# Antibody edits against Cys-tRNA(Pro)/Cys-tRNA(Cys) deacylase

Target, Cys-tRNA(Pro)/Cys-tRNA(Cys) deacylase: MLRKHQVSFEEHPYPYEEHGGTSVSARELGVPEHAVVKTLVMQDEAARPMIVLMHGDCKVSTKNLARSIGCKSVEPCKPEVAQRHSGYLIGGTSPFSTRKAMPVYVEQSILDLPRIYINGGRRGFLVSLAPQVLIDLLKAKPVQCALQD

Starting antibody Fv: VH: DVQLQESGPSLVKPSQTLSLTCSVTGDSITRSSWSWIRKFPGNRLEYMGYVDDRGGAFYNPSLKSRISITRDTSKNQYYLDLNSVTTEDTATYYCANLNRGYWGQGTLVTVSA VL: DIVLTQSPATLSVTPGNSVSLSCRASQSIGYNLHWYQQKSHESPRLLIKFASFLASGIPSRFSGSGSGTDFTLSINSVETEDFGMYFCQQRSLGNTTFGGGTKLEIK

Predicted structure:
Amino acid sequence: MLRKHQVSFEEHPYPYEEHGGTSVSARELGVPEHAVVKTLVMQDEAARPMIVLMHGDCKVSTKNLARSIGCKSVEPCKPEVAQRHSGYLIGGTSPFSTRKAMPVYVEQSILDLPRIYINGGRRGFLVSLAPQVLIDLLKAKPVQCALQD
Amino acid sequence: DVQLQESGPSLVKPSQTLSLTCSVTGDSITRSSWSWIRKFPGNRLEYMGYVDDRGGAFYNPSLKSRISITRDTSKNQYYLDLNSVTTEDTATYYCANLNRGYWGQGTLVTVSA
Amino acid sequence: DIVLTQSPATLSVTPGNSVSLSCRASQSIGYNLHWYQQKSHESPRLLIKFASFLASGIPSRFSGSGSGTDFTLSINSVETEDFGMYFCQQRSLGNTTFGGGTKLEIK
């Protein structure tokens, strides 16, 4: 998807650790965890899936997210459901080229960063790019739903 | 807090190179992208270009043959060079971090014989 | 290039009243629209980022809306300090452009 749309990006392989999360990739790449973006597959009250992009060191306010998108509630998908919707293994979930097209929401403060690090579609593999790509390529809708920032 | 301050000549002759410095305090220029913008008489703003967190530069195509944006990380400064100026380059020049919304105070540069 | 057309060019308002300023893009820019205020002899000040999100330190009387090609900056109960120029800006992949501005003046 990135190469097909002529997007400037850099590839960052790293040693994967099971259950290590974004703190491990931030450590291995020598970047702030705040600039590492986690790709969360979530669902509304009708089990309609969505992608939520969040800082590695922040949590999602499900209350604020639900209010922003106009649904009753949101919750994380179970791992097997998330893999089915995205087409990626847990720990390798990318918002790019997902199996199912899903709405993409991005925490608006991510867009203030000069560069972000986001999964490229497999475990131990990040790409770095300008956050603008999320708006232009994924048509992500900015939301304000970060906790602990 | 982050502060940006433009410095350089206020008067430049036609055909010369306009050279400006932006001094940044409160953050490292290696942690963000840093832009130059100018405002012409009559309130028209023109984006000129930026230098990124890795020192790569990006320029407005309308200026690409005449513009250079560089940096010196040891001084925490970045620079604008605009070659072959004419009176049409008379403007207030701003340095800015557009991602964070920080701007310098601006410096008026007049191009006149 | 993406052209941003701001209207009206000048808007006269009595303090205490509310106003809306328009910015229209020549092609869809999604939510990639930002609003700046510039008072006389001051630097531009970021008001709204990504169409609707208030920048740090900006009063809640400012708000933004829109997506795609049509965007609005609203000021609820204009104060005397709000008079000046207002610019919209877009940053698509490629190039950044500004609108021509709207002057907000006292009536």

The site includes helical residues around Leu111 and Gln132, a loop holding Pro114 and Arg115, and strand residues including Glu10 and Pro142. Antibody residues are marked VH or VL, and unmarked residues belong to the target. Numbering is sequential along each chain.

Every structure here, and every gain, loss or tie, is an estimate from computation rather than a measurement. Each variant is built on and compared with the working design, the best so far, beginning with the starting Fv.

## The Pro114 loop and the Gln132 helix

VH Ser32 grazes Pro114, and VH Arg100 grazes Asp112. What is the effect of VH S32M/R100S?

Prediction: The variant ranks about the same, and the working design stays. VH Met32 still only brushes Pro114, while VH Ser100 has no steady target contact. Although arginine and aspartate can pair, this marginal contact seems to contribute little.

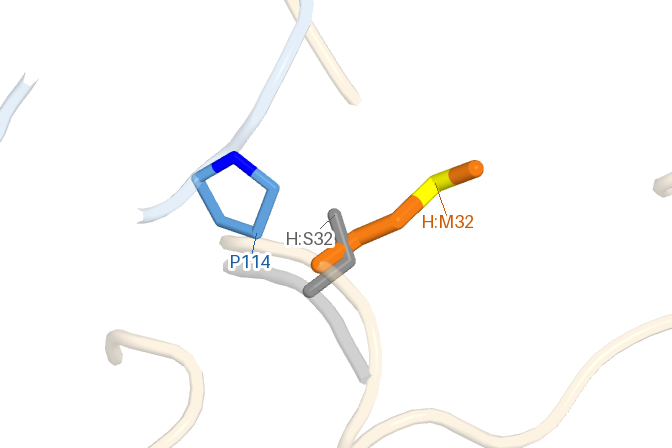
VH S32M beside Pro114, with the old side chain gray, the new one orange and the target blue. Each close-up shows one of several predicted models, with close polar atoms joined by dashes; the text goes by what most predictions agree on, which may be fewer bonds.

VH Arg31 lies at the edge of Pro114. VL Arg91 hydrogen-bonds through its backbone to Gln132, and VL Ser92 lightly touches Gln132 and Asp136. How does VH R31Y with VL R91L/S92D fare?

Prediction: It is a far poorer predicted binder and is dropped. No reliable pose emerges, so its contacts cannot be read. Removing two positive charges and adding a carboxylate near Asp136 may be unfavorable, but no single edit can be blamed.

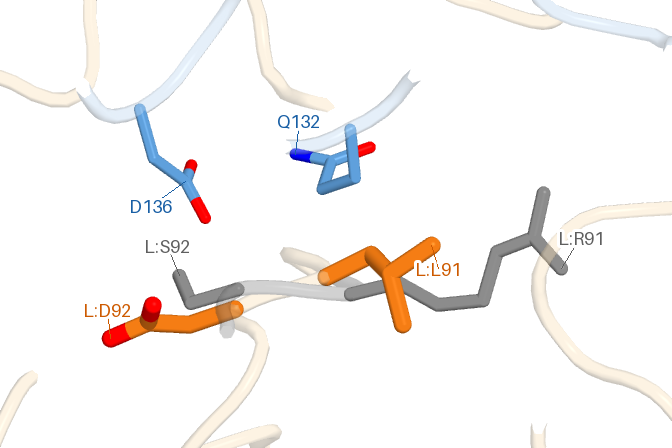
VL R91L/S92D with Gln132 and Asp136.

VH Asn99 barely reaches Asp112, Leu113 and Pro114, and VL Gly30 has no steady target contact. What follows from VH N99Q with VL G30Y?

Prediction: The pair is predicted to strengthen binding and becomes the working design. VH Gln99 hydrogen-bonds to the backbone of Leu111 and Leu113, probably because one extra methylene brings its amide within reach. VL Tyr30 packs against Lys139 and Ala140 and hydrogen-bonds to the Lys139 backbone. VL Asn32 also gains a hydrogen bond to Asp136. Both edits add contacts, and this comparison cannot divide the credit.

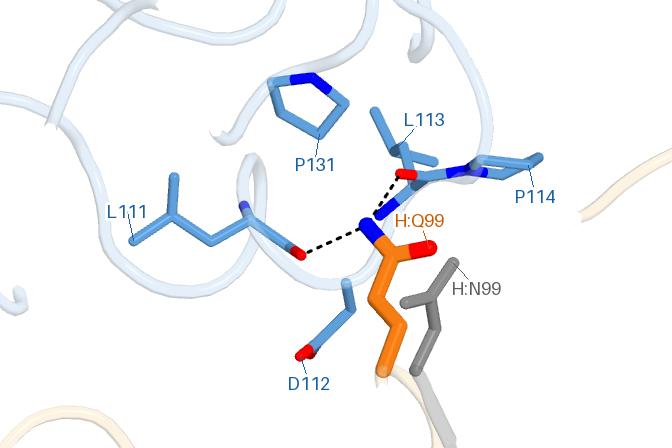
VH N99Q among Leu111, Asp112, Leu113, Pro114 and Pro131.

## Around Glu10 and Arg115

VH Arg54 forms a salt bridge with Glu10 but also lies against the like-charged Arg115. VH Ser32 grazes Pro114, and VH Asp52 has no steady contact. How does VH S32G/D52N/R54L compare?

Prediction: It ranks higher, and all three edits are carried forward. VH Leu54 packs against Glu10, and VH Arg31 now rests on Pro114. VH Gly32 remains marginal, and VH Asn52 makes no steady contact. Relief of repulsion from Arg115 plausibly outweighs the lost salt bridge, although the other two edits may help by shaping the loops.

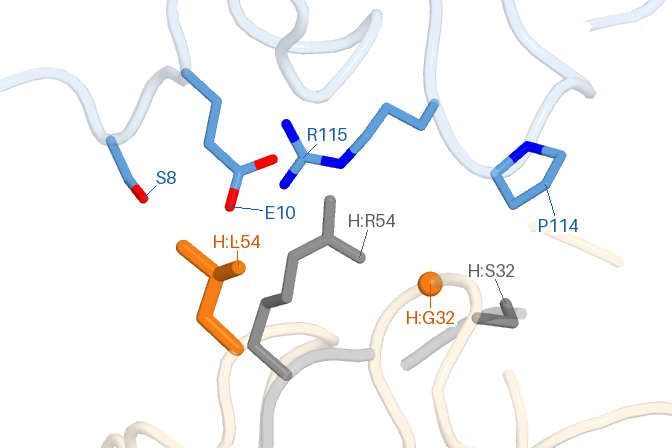
VH R54L and S32G with Ser8, Glu10, Pro114 and Arg115.

## The rim of the interface

Neither VH Ser33 nor VL Ile29 holds a steady contact with the target. Does VH S33A with VL I29L make a difference?

Prediction: The predicted effect is neutral, and neither edit is kept. The new side chains also stay clear of the target. VL Phe53 loses a contact with Gln144, apparently at little cost.

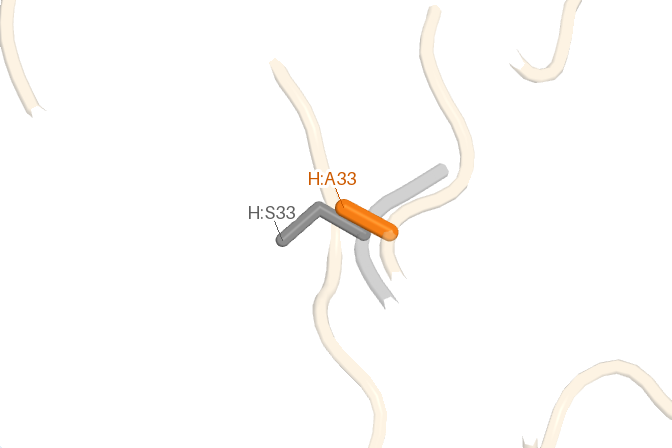
VH S33A, with no target residue close enough to draw.

VH Ala57 and VL Ala55 likewise lack steady target contacts. What happens with the larger, more polar side chains of VH A57T and VL A55H?

Prediction: The ranking hardly moves, so the working design stands. Neither replacement engages the target, which suggests that both are tolerated without offering anything directly to the interface.

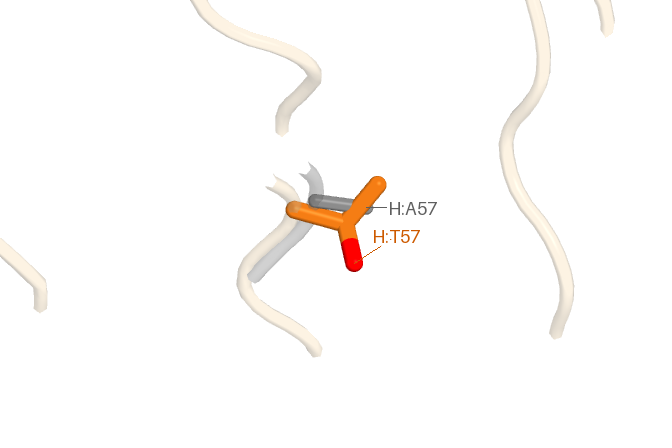
VH A57T, with no target residue in drawing range.

VH Thr30, VL Ile29 and VL Ser52 have no lasting contact with the target. What comes of VH T30S with VL I29L/S52N?

Prediction: This variant ranks lower and is set aside. The edited residues still make no steady contacts, but others shift. VL Tyr30 loses its hydrogen bond to Lys139 and its packing on Ala140, and VL Asn32 loses its bond to Gln132. VL Asn32 and VL Phe50 gain packing against Ile135. An indirect change in how the light chain sits seems likely. VL I29L has already appeared in a neutral variant, which points tentatively to the other edits or to the combination.

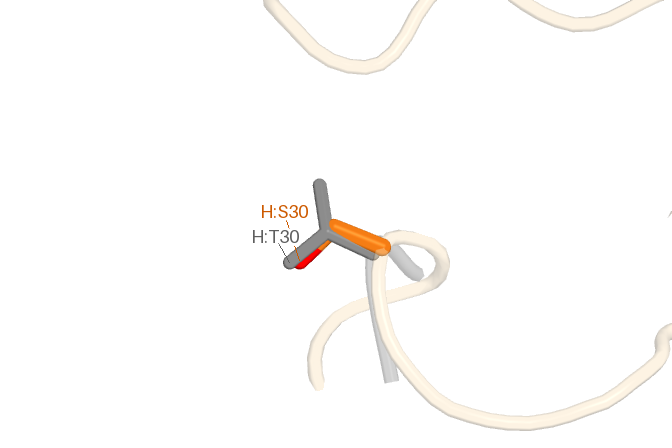
VH T30S, with no target residue near enough to show.

## The Leu111–Pro142 patch and its flanks

VH Asp53 forms a salt bridge with Arg115, while VL Phe50 packs against Leu111 and Pro142. What does VH D53E with VL F50N do?

Prediction: It is predicted to weaken binding greatly and is discarded. VH Glu53 keeps the salt bridge and adds packing on Arg115, but VL Asn50 scarcely touches either hydrophobic partner. VL Lys49 loses its hydrogen bond to Gln108, and some other light-chain contacts rearrange. The likelier cause is the loss of the phenyl ring, since a small polar amide covers leucine and proline poorly.

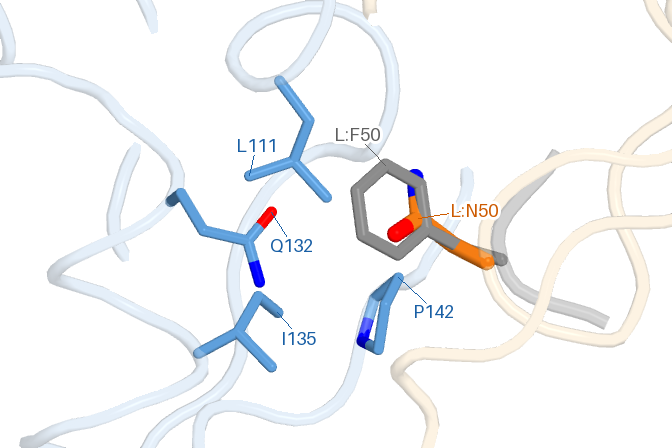
VL F50N with Leu111, Gln132, Ile135 and Pro142.

VL Tyr30 packs against Lys139 and Ala140 and bonds to the Lys139 backbone. VH Ile29 and VH Phe58 have no steady contacts. How does VH I29V/F58V with VL Y30H rank?

Prediction: It ranks about level with the working design, which is retained. VL His30 keeps only the packing on Lys139, and neither valine engages the target. VL Phe50 picks up Ile135, while VL Phe53 loses Gln144. The tyrosine's hydrogen bond appears dispensable in this setting.

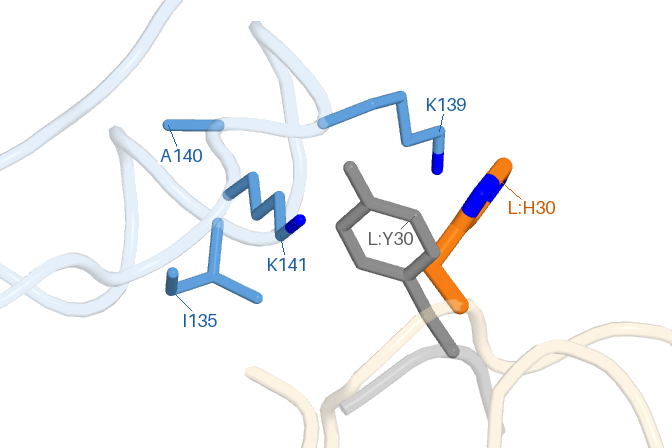
VL Y30H beside Ile135, Lys139, Ala140 and Lys141.

## The charged residues of the site

In the working design, VH Leu54 packs against Glu10, VH Arg100 grazes Asp112, and VL Arg91 only brushes Gln132. What is expected of VH L54W/R100T with VL R91K?

Prediction: The predicted effect is strongly negative, and the edits are dropped. VH Trp54 packs against Ser8 and Arg115 and hydrogen-bonds to Glu10, while VH Thr100 and VL Lys91 remain marginal. VL Tyr30 loses Ala140, and VL Leu93 loses Val133. The contacts do not readily explain so large a fall. The bulky indole may shift the pose, or VL Arg91 may have a structural role.

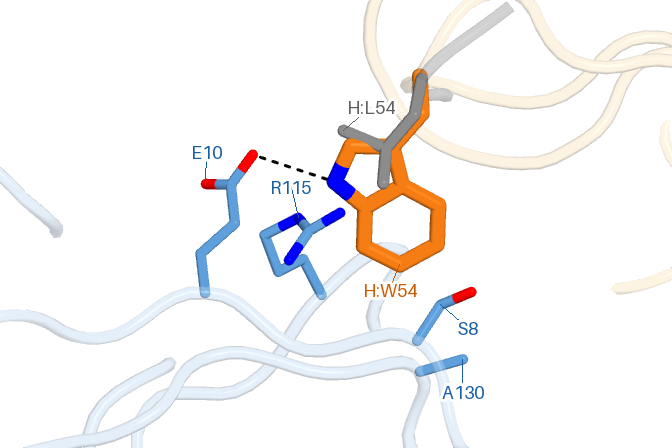
VH L54W with Ser8, Glu10, Arg115 and Ala130.

VL Lys49, a framework residue, hydrogen-bonds to Gln108 and forms a salt bridge with Asp112. VH Leu54 rests on Glu10, and VH Arg100 is just touching Asp112. How does VH L54W/R100K with VL K49Y fare?

Prediction: It ranks much lower, leaving the working design in place. The complex has no dependable pose. Tyrosine cannot supply the charge that pairs with Asp112, a plausible cost. However, VH Trp54 is shared with the previous variant and is also suspect.

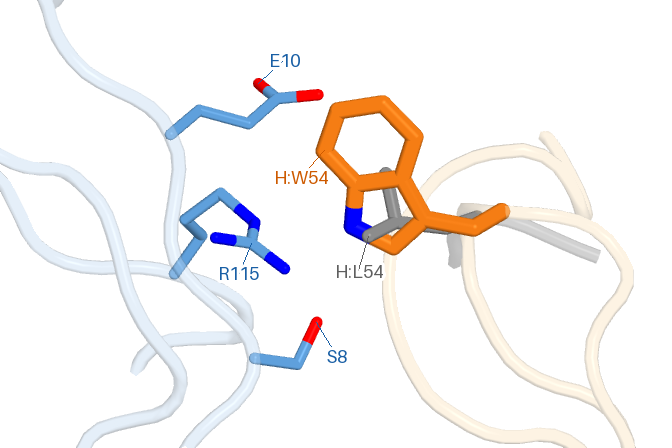
VH L54W near Ser8, Glu10 and Arg115, with the variant laid onto the earlier design's pose.

## The CDR1 loops and their surroundings

VL Tyr30 contacts Lys139 and Ala140, whereas VH Ile29 has no steady partner on the target. What happens with VH I29V and VL Y30G, which restores the starting glycine?

Prediction: The ranking is essentially unchanged, and the working design keeps its tyrosine. VL Gly30 and VH Val29 make no steady contacts. VL Asn32 and VL Phe50 gain packing on Ile135, and the VL Arg91 backbone bonds to Gln132, while VL Phe53 loses Gln144. The new contacts may compensate for the missing ring. The result also suggests that VH N99Q supplied much of the earlier gain.

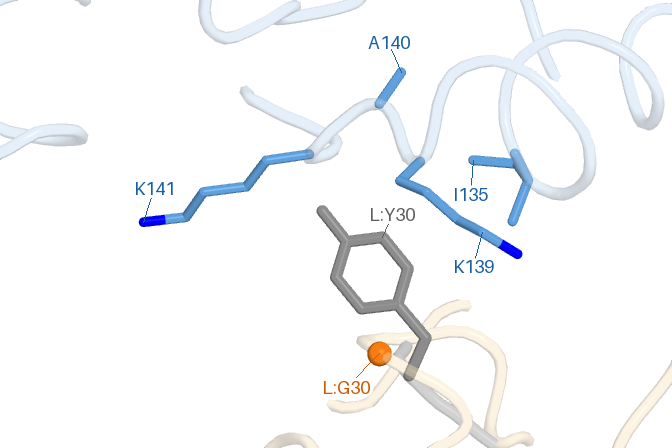
VL Y30G with Ile135, Lys139, Ala140 and Lys141.

VH Ile29, VH Thr30 and VH Ala57 all lack steady target contacts. What is the effect of VH I29V/T30S/A57T?

Prediction: The variant is a better predicted binder and becomes the working design. None of the new residues engages the target, so contacts do not explain the gain. A subtle change in loop shape is possible. Each edit has appeared in a neutral or lower-ranking variant, so its effect may depend on the edits that accompany it.

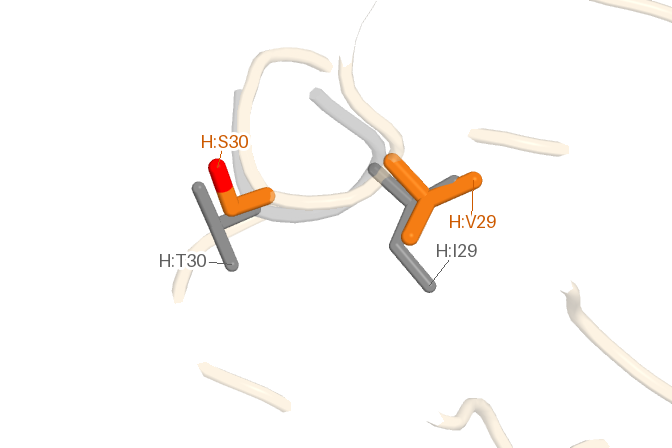
VH I29V/T30S, with no target residue close enough to appear.

## The CDR3 loops

VH Gln99 bonds to the backbone of Leu111 and Leu113 and packs against Asp112. VL Ser92 skims Gln132 and Asp136. What results from VH Q99D with VL S92I?

Prediction: The variant ranks far lower and is not kept. VH Asp99 has no steady target contact, and VL Ile92 only brushes Asp136. VL Asn32 loses its bond to Asp136, VL Leu93 its packing on Gln132, and VL Tyr30 its packing on Ala140. Aspartate is shorter than glutamine, lacks its amide donor and brings negative charge near Asp112, which probably accounts for part of the loss. The branched isoleucine may also disturb the light-chain contacts.

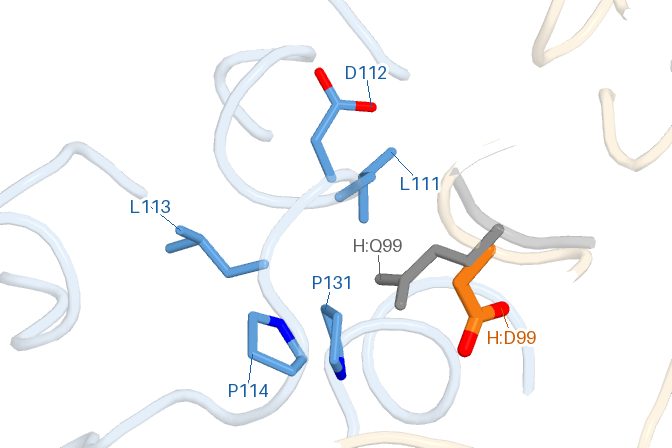
VH Q99D with Leu111, Asp112, Leu113, Pro114 and Pro131.

## The whole interface

The best design carries VH I29V/T30S/S32G/D52N/R54L/A57T/N99Q and VL G30Y. It ranks far higher than the start, and its interface is predicted with confidence.

Final sequence: VH: DVQLQESGPSLVKPSQTLSLTCSVTGDSVSRGSWSWIRKFPGNRLEYMGYVNDLGGTFYNPSLKSRISITRDTSKNQYYLDLNSVTTEDTATYYCANLQRGYWGQGTLVTVSA VL: DIVLTQSPATLSVTPGNSVSLSCRASQSIYYNLHWYQQKSHESPRLLIKFASFLASGIPSRFSGSGSGTDFTLSINSVETEDFGMYFCQQRSLGNTTFGGGTKLEIK

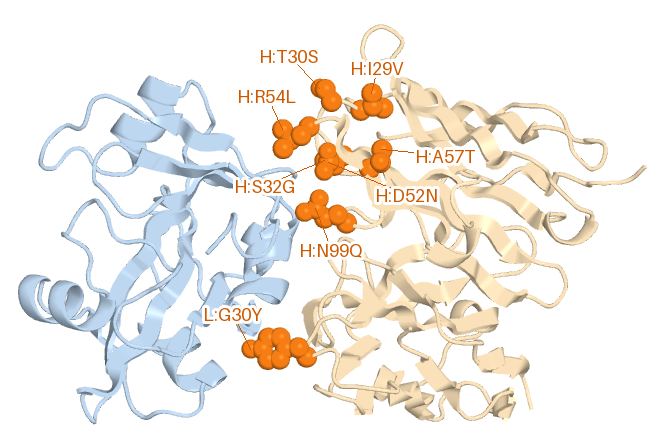
The final complex, with the target pale blue, the binder pale orange and side chains that differ from the start as orange spheres.

## What the target wants

The predictions favor aromatic cover over the patch around Pro142. VL Phe50 spans Leu111 and Pro142, flanked by VL Tyr31 and VL Phe53. They also favor a neutral amide long enough to reach the Leu111 and Leu113 backbone, as VH Gln99 does.

Complementary charges remain throughout the improving designs, with VL Lys49 against Asp112 and VH Asp53 against Arg115. Between Glu10 and Arg115, a moderate, uncharged side chain such as VH Leu54 is favored. Along the Gln132 helix, VL Asn32 supplies hydrogen bonds and VL Leu93 supplies packing. VL position 30 is permissive, with tyrosine, histidine and glycine ranking similarly.

The predictions argue against a small polar residue at VL 50, an acid at VH 99, tryptophan at VH 54, and replacing VL Lys49, VL Arg91 or VL Ser92. Each of these warnings comes from variants with several edits, so it is firmest where lost contacts support it, as at VL 50 and VH 99.